User: The target is a bacterial cupin domain protein.

Target sequence: MIAAPLVAVHHVEDYAGGIQLKELDLEEAGERVTPFKASIITVPPGITTPVDQHDVRECWVVISGRGELTSEGVSTPLEPGSVTYFASQRSHQVRNTGTDELKFFSAWWSVNG

Starting binder: DNDDDDLTNEEFIELMRDMIPIFKVIFGLMLAEFADQLSPEELRNFGEELDGIIKDMKEFIEDGRVDPEIFEEVQERFQQLFSQMFRAVEENQ

Folding the sequences together gives this model.
């Protein structure tokens, strides 16, 4: 029994290839209690995500599985506990290189000047 | 070579500043999610390590000098912390 789930899931979005994004409910009484939004993302074995690139900054923490992250032409292996940080407009794409689901936390936020 | 492609000192500082609130909240959420699968000692140790990382990050930011090696060290410390937590959770199942 999960005594305290990670947080309630607000939305579940399904993408091509079986990629799934579960956006977390980080609001309390209608107000956001964090300066960022976050999701749990799952990528099935052998699947490669589309290349993503955006103004928001983004951070990943790998929960389970294995992958290969490609960002700005550099590839890095991912495993549980891997942490990665993407500044604004840095491209990123991950391939699940394992035989199990690749699952990671994604947090993203806007830069305010 | 690394020097030409390194982020500016200001860019590293901004990135490190952004990481503090994000990792504090994400790690807290993960500890709460897995609290039933971790011992009180494990919870305390992980929290203390997070606090140490955050303290060092704040000092680097205050000094105004963050180079690629310092940023990489901070990232590696978070990776070690999260990896240790997930390993403990898996072992306790």
């Amino acid at each position: 029994m999960i005594a305290a789930p990670l947080v309630a899931v607000h939305h579940v979005e399904d993408y091509a290839g079986g990629i799934q994004l579960k956006e977390l409910d980080l609001e309390e009484a209608g107000e956001r209690v964090t300066p960022f939004k976050a999701s749990i993302i799952t990528v099935p074995p052998g699947i490669t995500t589309p290349v993503d690139q955006h103004d928001v900054r983004e951070c990943w923490v790998v929960i389970s599985g294995r992958g290969e992250l490609t960002s700005e032409g550099v590839s890095t292996p991912l495993e549980p506990g891997s942490v990665t940080y993407f500044a604004s407009q840095r491209s990123h794409q991950v391939r699940n290189t394992g035989t199990d689901e690749l699952k990671f936390f994604s947090a993203w936020w806007s830069v305010n000047g | 070579d690394n020097d030409d492609d390194d982020l500016t000192n200001e860019e590293f500082i901004e990135l490190m500043r952004d990481m503090i609130p994000i990792f504090k909240v994400i790690f807290g959420l993960m500890l709460a999610e897995f609290a039933d699968q971790l011992s009180p000692e494990e919870l305390r140790n992980f929290g203390e390590e997070l606090d140490g990382i955050i303290k060092d990050m704040k000092e680097f930011i205050e000094d105004g000098r963050v180079d690629p090696e310092i940023f990489e060290e901070v990232q590696e410390r978070f990776q070690q912390l999260f990896s240790q937590m997930f390993r403990a959770v898996e072992e306790n199942q």

Advisor: All structures and binding effects here are predictions, not measurements, and may be mistaken.

User: What happens on changing the binder's aspartate 36 to tyrosine?

Advisor: Asp36 sits in a loop and only grazes the target's Met1. The swap is predicted to be deleterious, so the starting design remains the reference, the best design so far. The mutant has no reliable placement on the target, and so faint an original contact does not explain why.

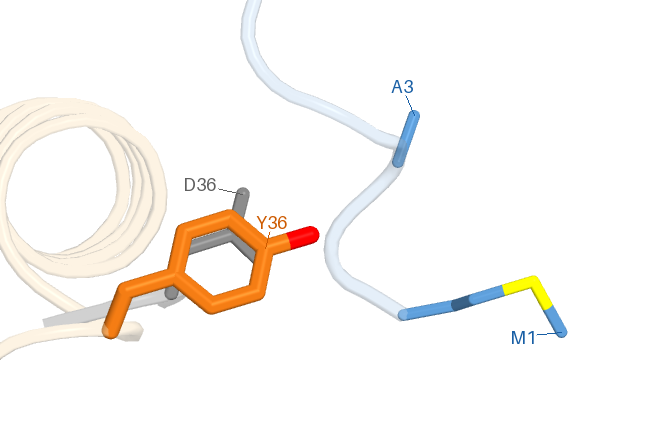
Aspartate 36 to tyrosine near target Met1 and Ala3, with the old side chain gray, the new one orange and target residues blue. In every panel, a dashed line is a polar contact in that particular model; the discussion ignores those that don't recur across predictions.

User: What about alanine 32 to glutamine?

Advisor: Ala32, in helix 2, brushes the target's Ala4. This swap is predicted to be neutral and is not kept. Gln32 lightly touches target Pro5 and Leu6, while binder Glu14 loses its salt bridge to target Arg57. Trading one marginal contact for another probably changes little.

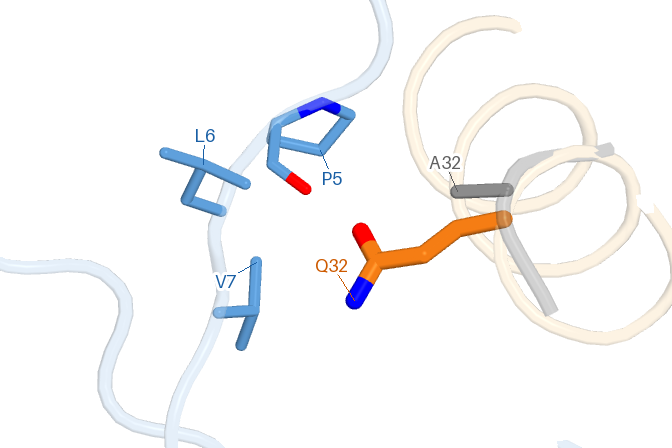
Alanine 32 to glutamine near target Pro5, Leu6 and Val7, with the old binder overlaid on the new pose.

User: And leucine 15 to histidine?

Advisor: Leu15, in helix 2, rests against the target's Tyr85. The mutant is a poorer predicted binder. Its position is uncertain, but a more polar side chain may cover the tyrosine ring less well than leucine does.

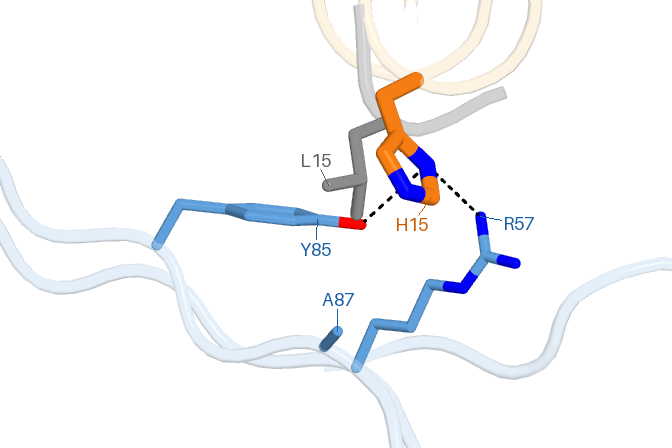
Leucine 15 to histidine beside target Arg57, Tyr85 and Ala87.

User: How does glutamine 79 to tryptophan fare?

Advisor: Gln79, in helix 4, lies against target Ser82 and Val83 and hydrogen-bonds to the Val83 backbone. The swap is predicted to be deleterious, with no dependable pose. Tryptophan lacks the amide and is much bulkier, so it probably cannot meet that strand's backbone in the same way.

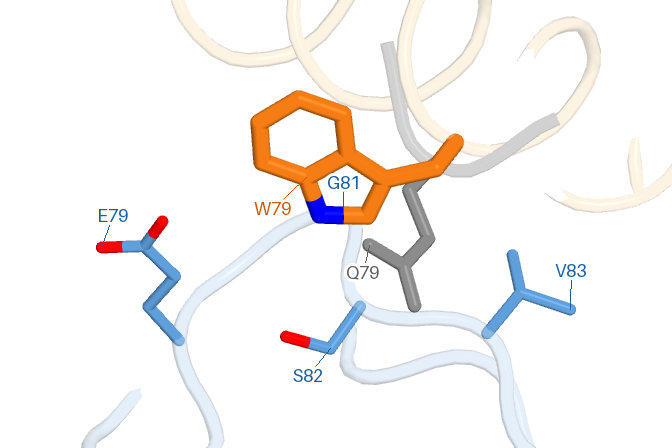
Glutamine 79 to tryptophan beside target Gly81, Ser82 and Val83.

User: What if phenylalanine 23 to alanine, glutamate 33 to lysine and phenylalanine 82 to tryptophan come together?

Advisor: In helix 2, Phe23 contacts target Cys59 and Val83, and Glu33 skims target Ile2. Phe82, in helix 4, sits on target Val61 and Val83. The combination is a poorer predicted binder and cannot be placed with confidence. Removing one ring and enlarging another may spoil the fit over these valines, though no single swap can be blamed.

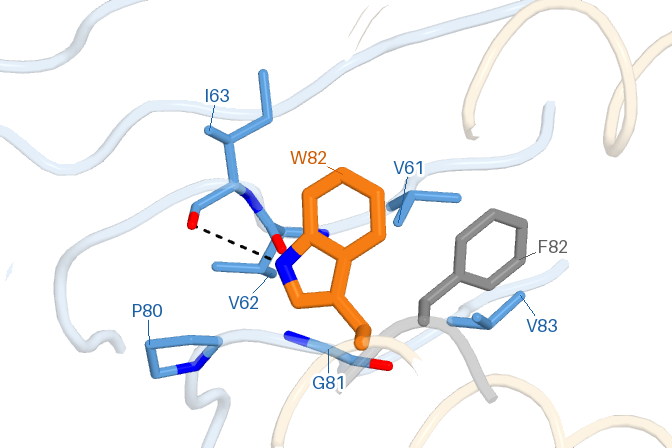
Phenylalanine 82 to tryptophan among target Val61, Ile63 and Val83.

User: How about isoleucine 22 to valine, leucine 29 to alanine, phenylalanine 71 to arginine and phenylalanine 82 to tyrosine?

Advisor: From helix 2, Ile22 meets target Phe36 and Trp109, and Leu29 meets target Val7. From helix 4, Phe71 touches target Tyr85, and Phe82 touches target Val61 and Val83. This set is predicted to be deleterious. The new contacts are unclear, but each swap shrinks a hydrophobic side chain or adds polarity, which plausibly suits this greasy surface poorly.

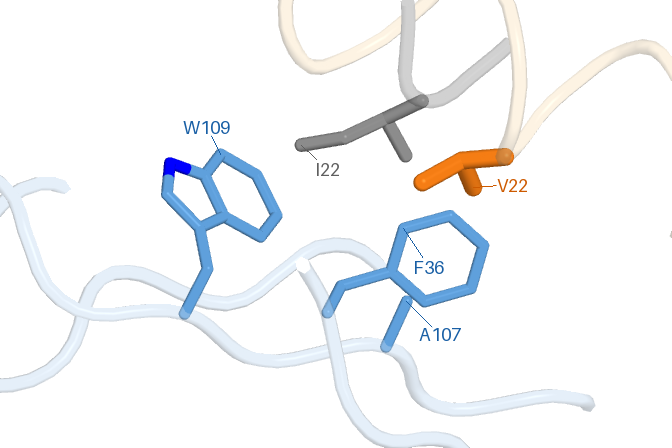
Isoleucine 22 to valine beside target Phe36, Ala107 and Trp109.

User: What comes of asparagine 2 to glutamine, leucine 15 to phenylalanine, valine 25 to phenylalanine and isoleucine 54 to leucine?

Advisor: Asn2 in helix 1 and Ile54 in helix 3 make no lasting target contact. Leu15 rests on target Tyr85, and Val25, also in helix 2, on target Thr34 and Phe36. The mutant is a better predicted binder and becomes the reference, with all four swaps carried forward.

Phe15 keeps target Tyr85 and adds Arg57, Cys59, Ala87 and Trp109, while Phe25 reaches target Ile2, Leu24, Leu26 and Phe36. Binder Leu29 also picks up target Phe105, and binder Gln75 picks up target Tyr85. The larger rings probably cover more nonpolar surface, although the four contributions cannot be separated.

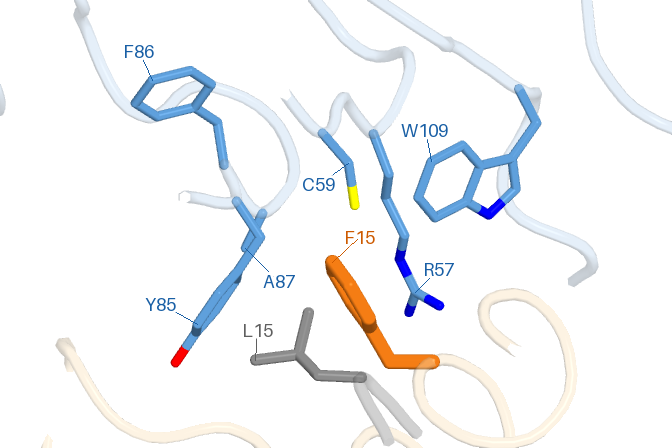
Leucine 15 to phenylalanine among target Arg57, Cys59, Tyr85, Ala87 and Trp109.

User: What about phenylalanine 25 to leucine, glutamate 33 to phenylalanine and phenylalanine 71 to valine?

Advisor: Phe25 lies against target Ile2, Leu24, Leu26 and Phe36, and Phe71 against target Tyr85, while Glu33 now has no consistent partner. Together the swaps are predicted to be strongly deleterious. No trustworthy pose emerges, but replacing two rings with smaller side chains may leave gaps.

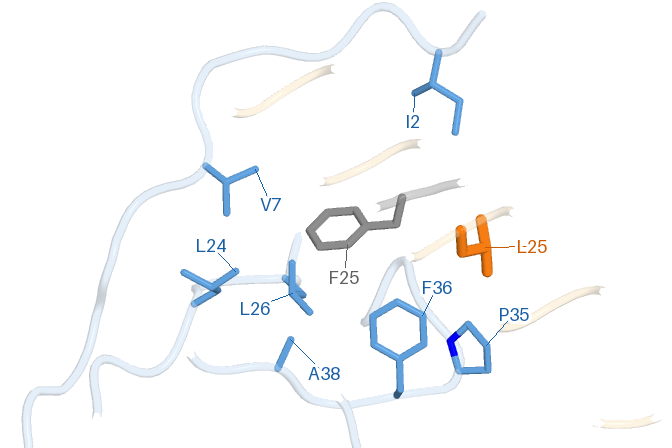
Phenylalanine 25 to leucine among target Ile2, Leu24, Leu26 and Phe36.

User: And isoleucine 22 to tyrosine, alanine 32 to methionine and glutamate 33 to lysine?

Advisor: Ile22 presses on target Phe36 and Trp109, Ala32 grazes target Ile2, and Glu33 is unengaged. This is a far poorer predicted binder, with an unresolved interface. Tyrosine might crowd the two target rings, though the other swaps could also contribute.

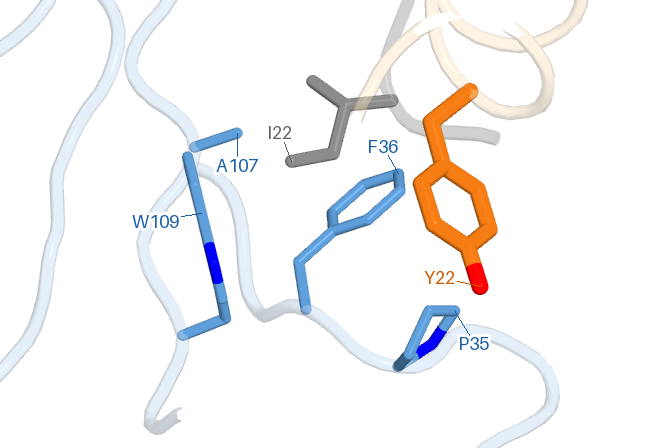
Isoleucine 22 to tyrosine beside target Pro35, Phe36 and Trp109.

User: What is the effect of phenylalanine 15 to lysine, aspartate 18 to isoleucine, glutamate 33 to leucine and glutamine 75 to glycine?

Advisor: Phe15 covers the patch around target Tyr85, and Asp18, in helix 2, touches and hydrogen-bonds to target Trp109. Gln75, in helix 4, contacts target Tyr85 and bonds to the Val83 backbone. Glu33 has no regular contact. The set is predicted to be highly deleterious and yields no reliable pose. Putting a charge on a largely nonpolar patch while removing two hydrogen-bonding side chains is a plausible cause.

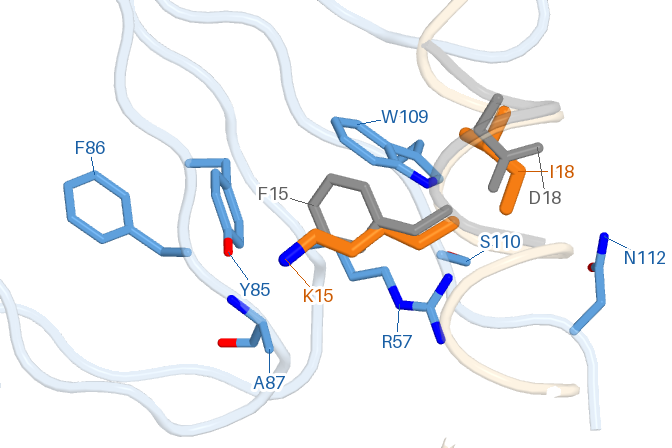
Phenylalanine 15 to lysine and aspartate 18 to isoleucine near target Arg57, Tyr85 and Trp109, with the mutant overlaid on the earlier pose.

User: How do phenylalanine 23 to leucine, glutamine 75 to valine and phenylalanine 86 to tryptophan fare?

Advisor: Phe23 sits on target Cys59 and Val83, and Gln75 engages target Val83 and Tyr85. Phe86, in helix 4, meets target Ile63, Pro80 and Gly81. The result is a much poorer predicted binder whose placement is uncertain. Valine cannot make glutamine's side-chain hydrogen bond, and the other swaps may disturb the fit.

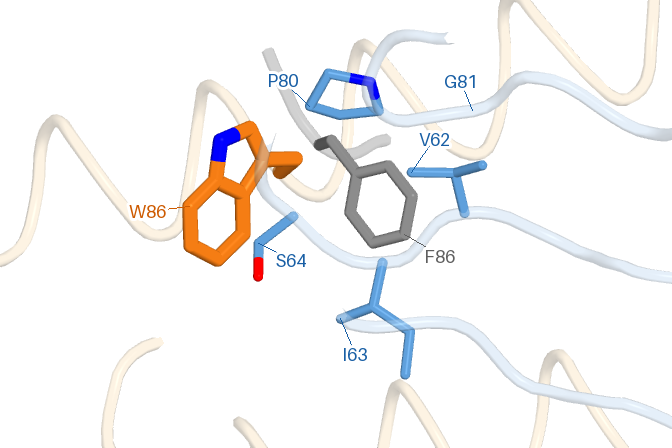
Phenylalanine 86 to tryptophan beside target Ile63, Pro80 and Gly81.

User: What does phenylalanine 25 to isoleucine do alone?

Advisor: Phe25 spans target Ile2, Leu24, Leu26 and Phe36. The swap is predicted to be strongly deleterious, leaving no clear pose. Hydrophobicity alone seems insufficient: isoleucine, branched near the backbone like the original valine, probably lacks the ring's reach.

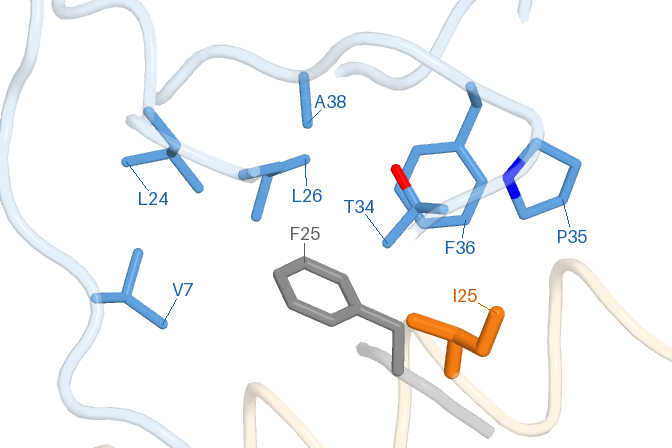
Phenylalanine 25 to isoleucine among target Leu24, Leu26 and Phe36.

User: And phenylalanine 15 to glutamine, isoleucine 22 to phenylalanine and phenylalanine 25 to leucine?

Advisor: Along helix 2, Phe15 covers the target's Tyr85 patch, Ile22 its Phe36 and Trp109, and Phe25 its Leu24 and Leu26 patch. The mutant is a far poorer predicted binder. Its contacts cannot be trusted, but a new ring at 22 apparently does not make up for those removed, and may itself be too large.

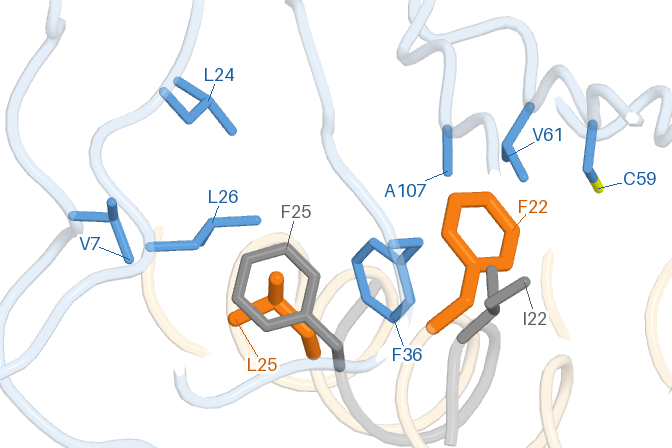
Phenylalanine 25 to leucine and isoleucine 22 to phenylalanine near target Leu24, Leu26, Phe36 and Ala107.

User: What about aspartate 18 to glutamine, isoleucine 22 to glutamate, alanine 32 to threonine and phenylalanine 78 to tyrosine?

Advisor: Asp18 bonds to target Trp109, and Ile22 lies against that residue and target Phe36. Ala32 just reaches target Ile2, as Phe78 in helix 4 does target Val83. These swaps are predicted to be highly deleterious, with no settled pose. Burying glutamate against aromatic rings could be costly, though its effect is not isolated.

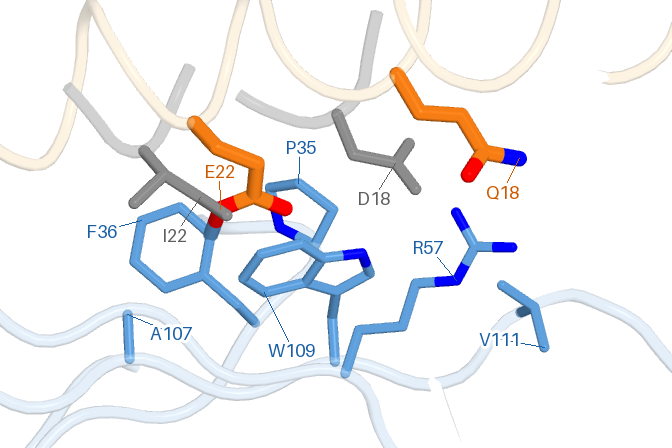
Isoleucine 22 to glutamate and aspartate 18 to glutamine near target Phe36, Arg57 and Trp109.

User: What happens with phenylalanine 23 to alanine by itself?

Advisor: Phe23 contacts target Cys59 and Val83. The swap gives a much poorer predicted binder that cannot be reliably positioned. Cutting the ring back to a methyl group probably leaves a cavity, at the interface or within the binder.

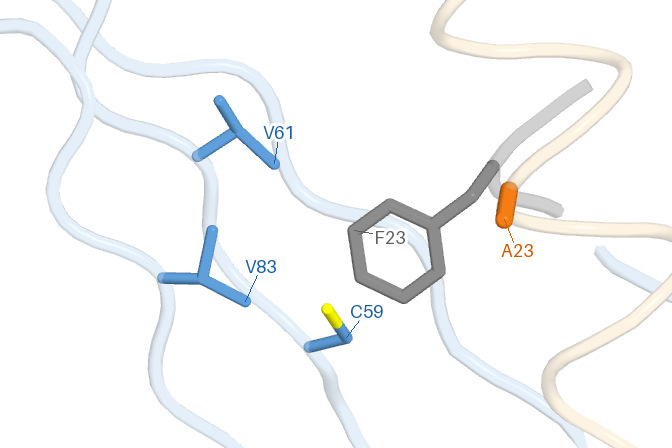
Phenylalanine 23 to alanine beside target Cys59, Val61 and Val83.

User: And glutamate 33 to methionine?

Advisor: Glu33, in helix 2, has no lasting contact with the target. The swap is predicted to be strongly beneficial, and this mutant becomes the reference. Met33 nestles against target Pro5 and Val7, and its backbone hydrogen-bonds to that of target Leu6.

The pose shifts too. Binder Met19 gains target Tyr85 and Trp109, and Ile22 gains target Pro35. Meanwhile, binder Glu14 loses its salt bridge to target Arg57, and Phe15 leaves target Arg57 and Trp109. A flexible, uncharged side chain probably suits the target's nonpolar N-terminal segment, letting the backbones approach and pair.

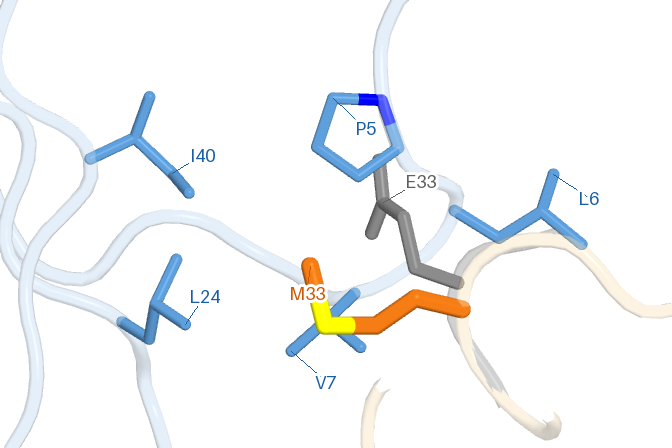
Glutamate 33 to methionine near target Pro5, Leu6 and Val7, with the old binder overlaid on the new pose.

User: What about aspartate 5 to glutamate, methionine 30 to leucine and alanine 32 to glutamine?

Advisor: Asp5, in helix 1, has no regular target partner. In helix 2, Met30 rests on target Val61 and Phe105, and Ala32 brushes target Leu6. The mutant is a better predicted binder and takes over as the reference.

The swapped positions keep the same partners, and the changes lie elsewhere. Binder Phe27 gains target Val61 and Val83 as binder Phe82 loses them, binder Phe34 gains target Ile63, and Ile22 loses target Phe36. Leucine may seat helix 2 differently, since the swap at 32 is neutral in the starting design, but no mutant isolates it.

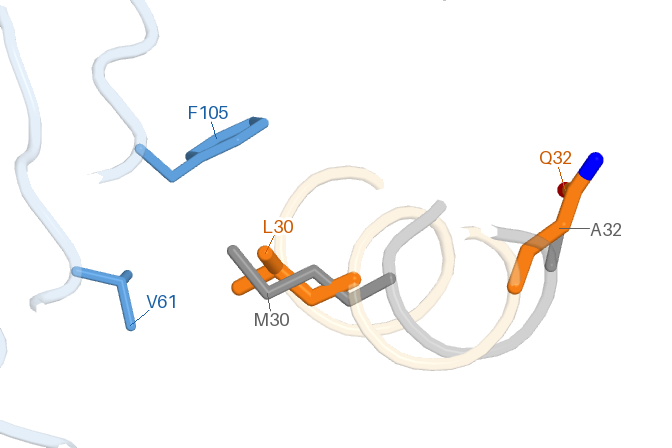
Methionine 30 to leucine and alanine 32 to glutamine, with target Val61 and Phe105.

User: Which design is best overall, and what does this target want?

Advisor: This latest reference is best, a far better predicted binder than the start, with a confidently modelled interface.

Its sequence is: DQDDEDLTNEEFIEFMRDMIPIFKFIFGLLLQMFADQLSPEELRNFGEELDGILKDMKEFIEDGRVDPEIFEEVQERFQQLFSQMFRAVEENQ

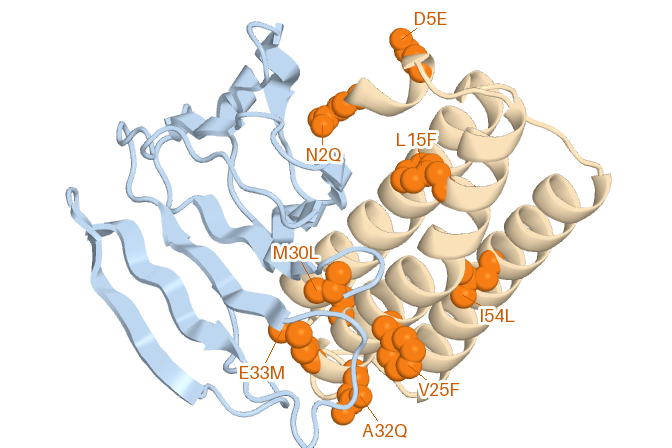
The whole final complex, with the target pale blue, the binder pale orange and side chains that differ from the start as orange spheres.

The predictions favor a broad hydrophobic face on helix 2. Phe15, Met19 and Ile22 together cover target Tyr85 and Trp109, and Phe25 lies on the target loop from Thr34 to Phe36. Ile26, Phe27, Leu29, Leu30 and Phe34 cover the strands around target Val61, Ile63 and Phe105. Met33, the only swap predicted to help on its own, pairs with the target's Leu6 backbone and reaches its Pro5, Val7, Leu24, Ile40 and Phe105. On helix 4, Gln75 and Gln79 offer amides to the target's Val83 backbone, while Phe86 covers target Ile63 and Gly81.

The favored pattern is thus phenylalanine at 25 and probably 15, a medium aliphatic side chain at 22, methionine at 33 and hydrogen-bonding groups at 75 and 79. Phe23 also seems worth keeping, although it is not among the final design's main contacts. The predictions argue against shrinking the rings at 23 or 25, placing polar groups at 15 or putting tryptophan at 79. From combined swaps only, they also disfavor a charge or a ring at 22.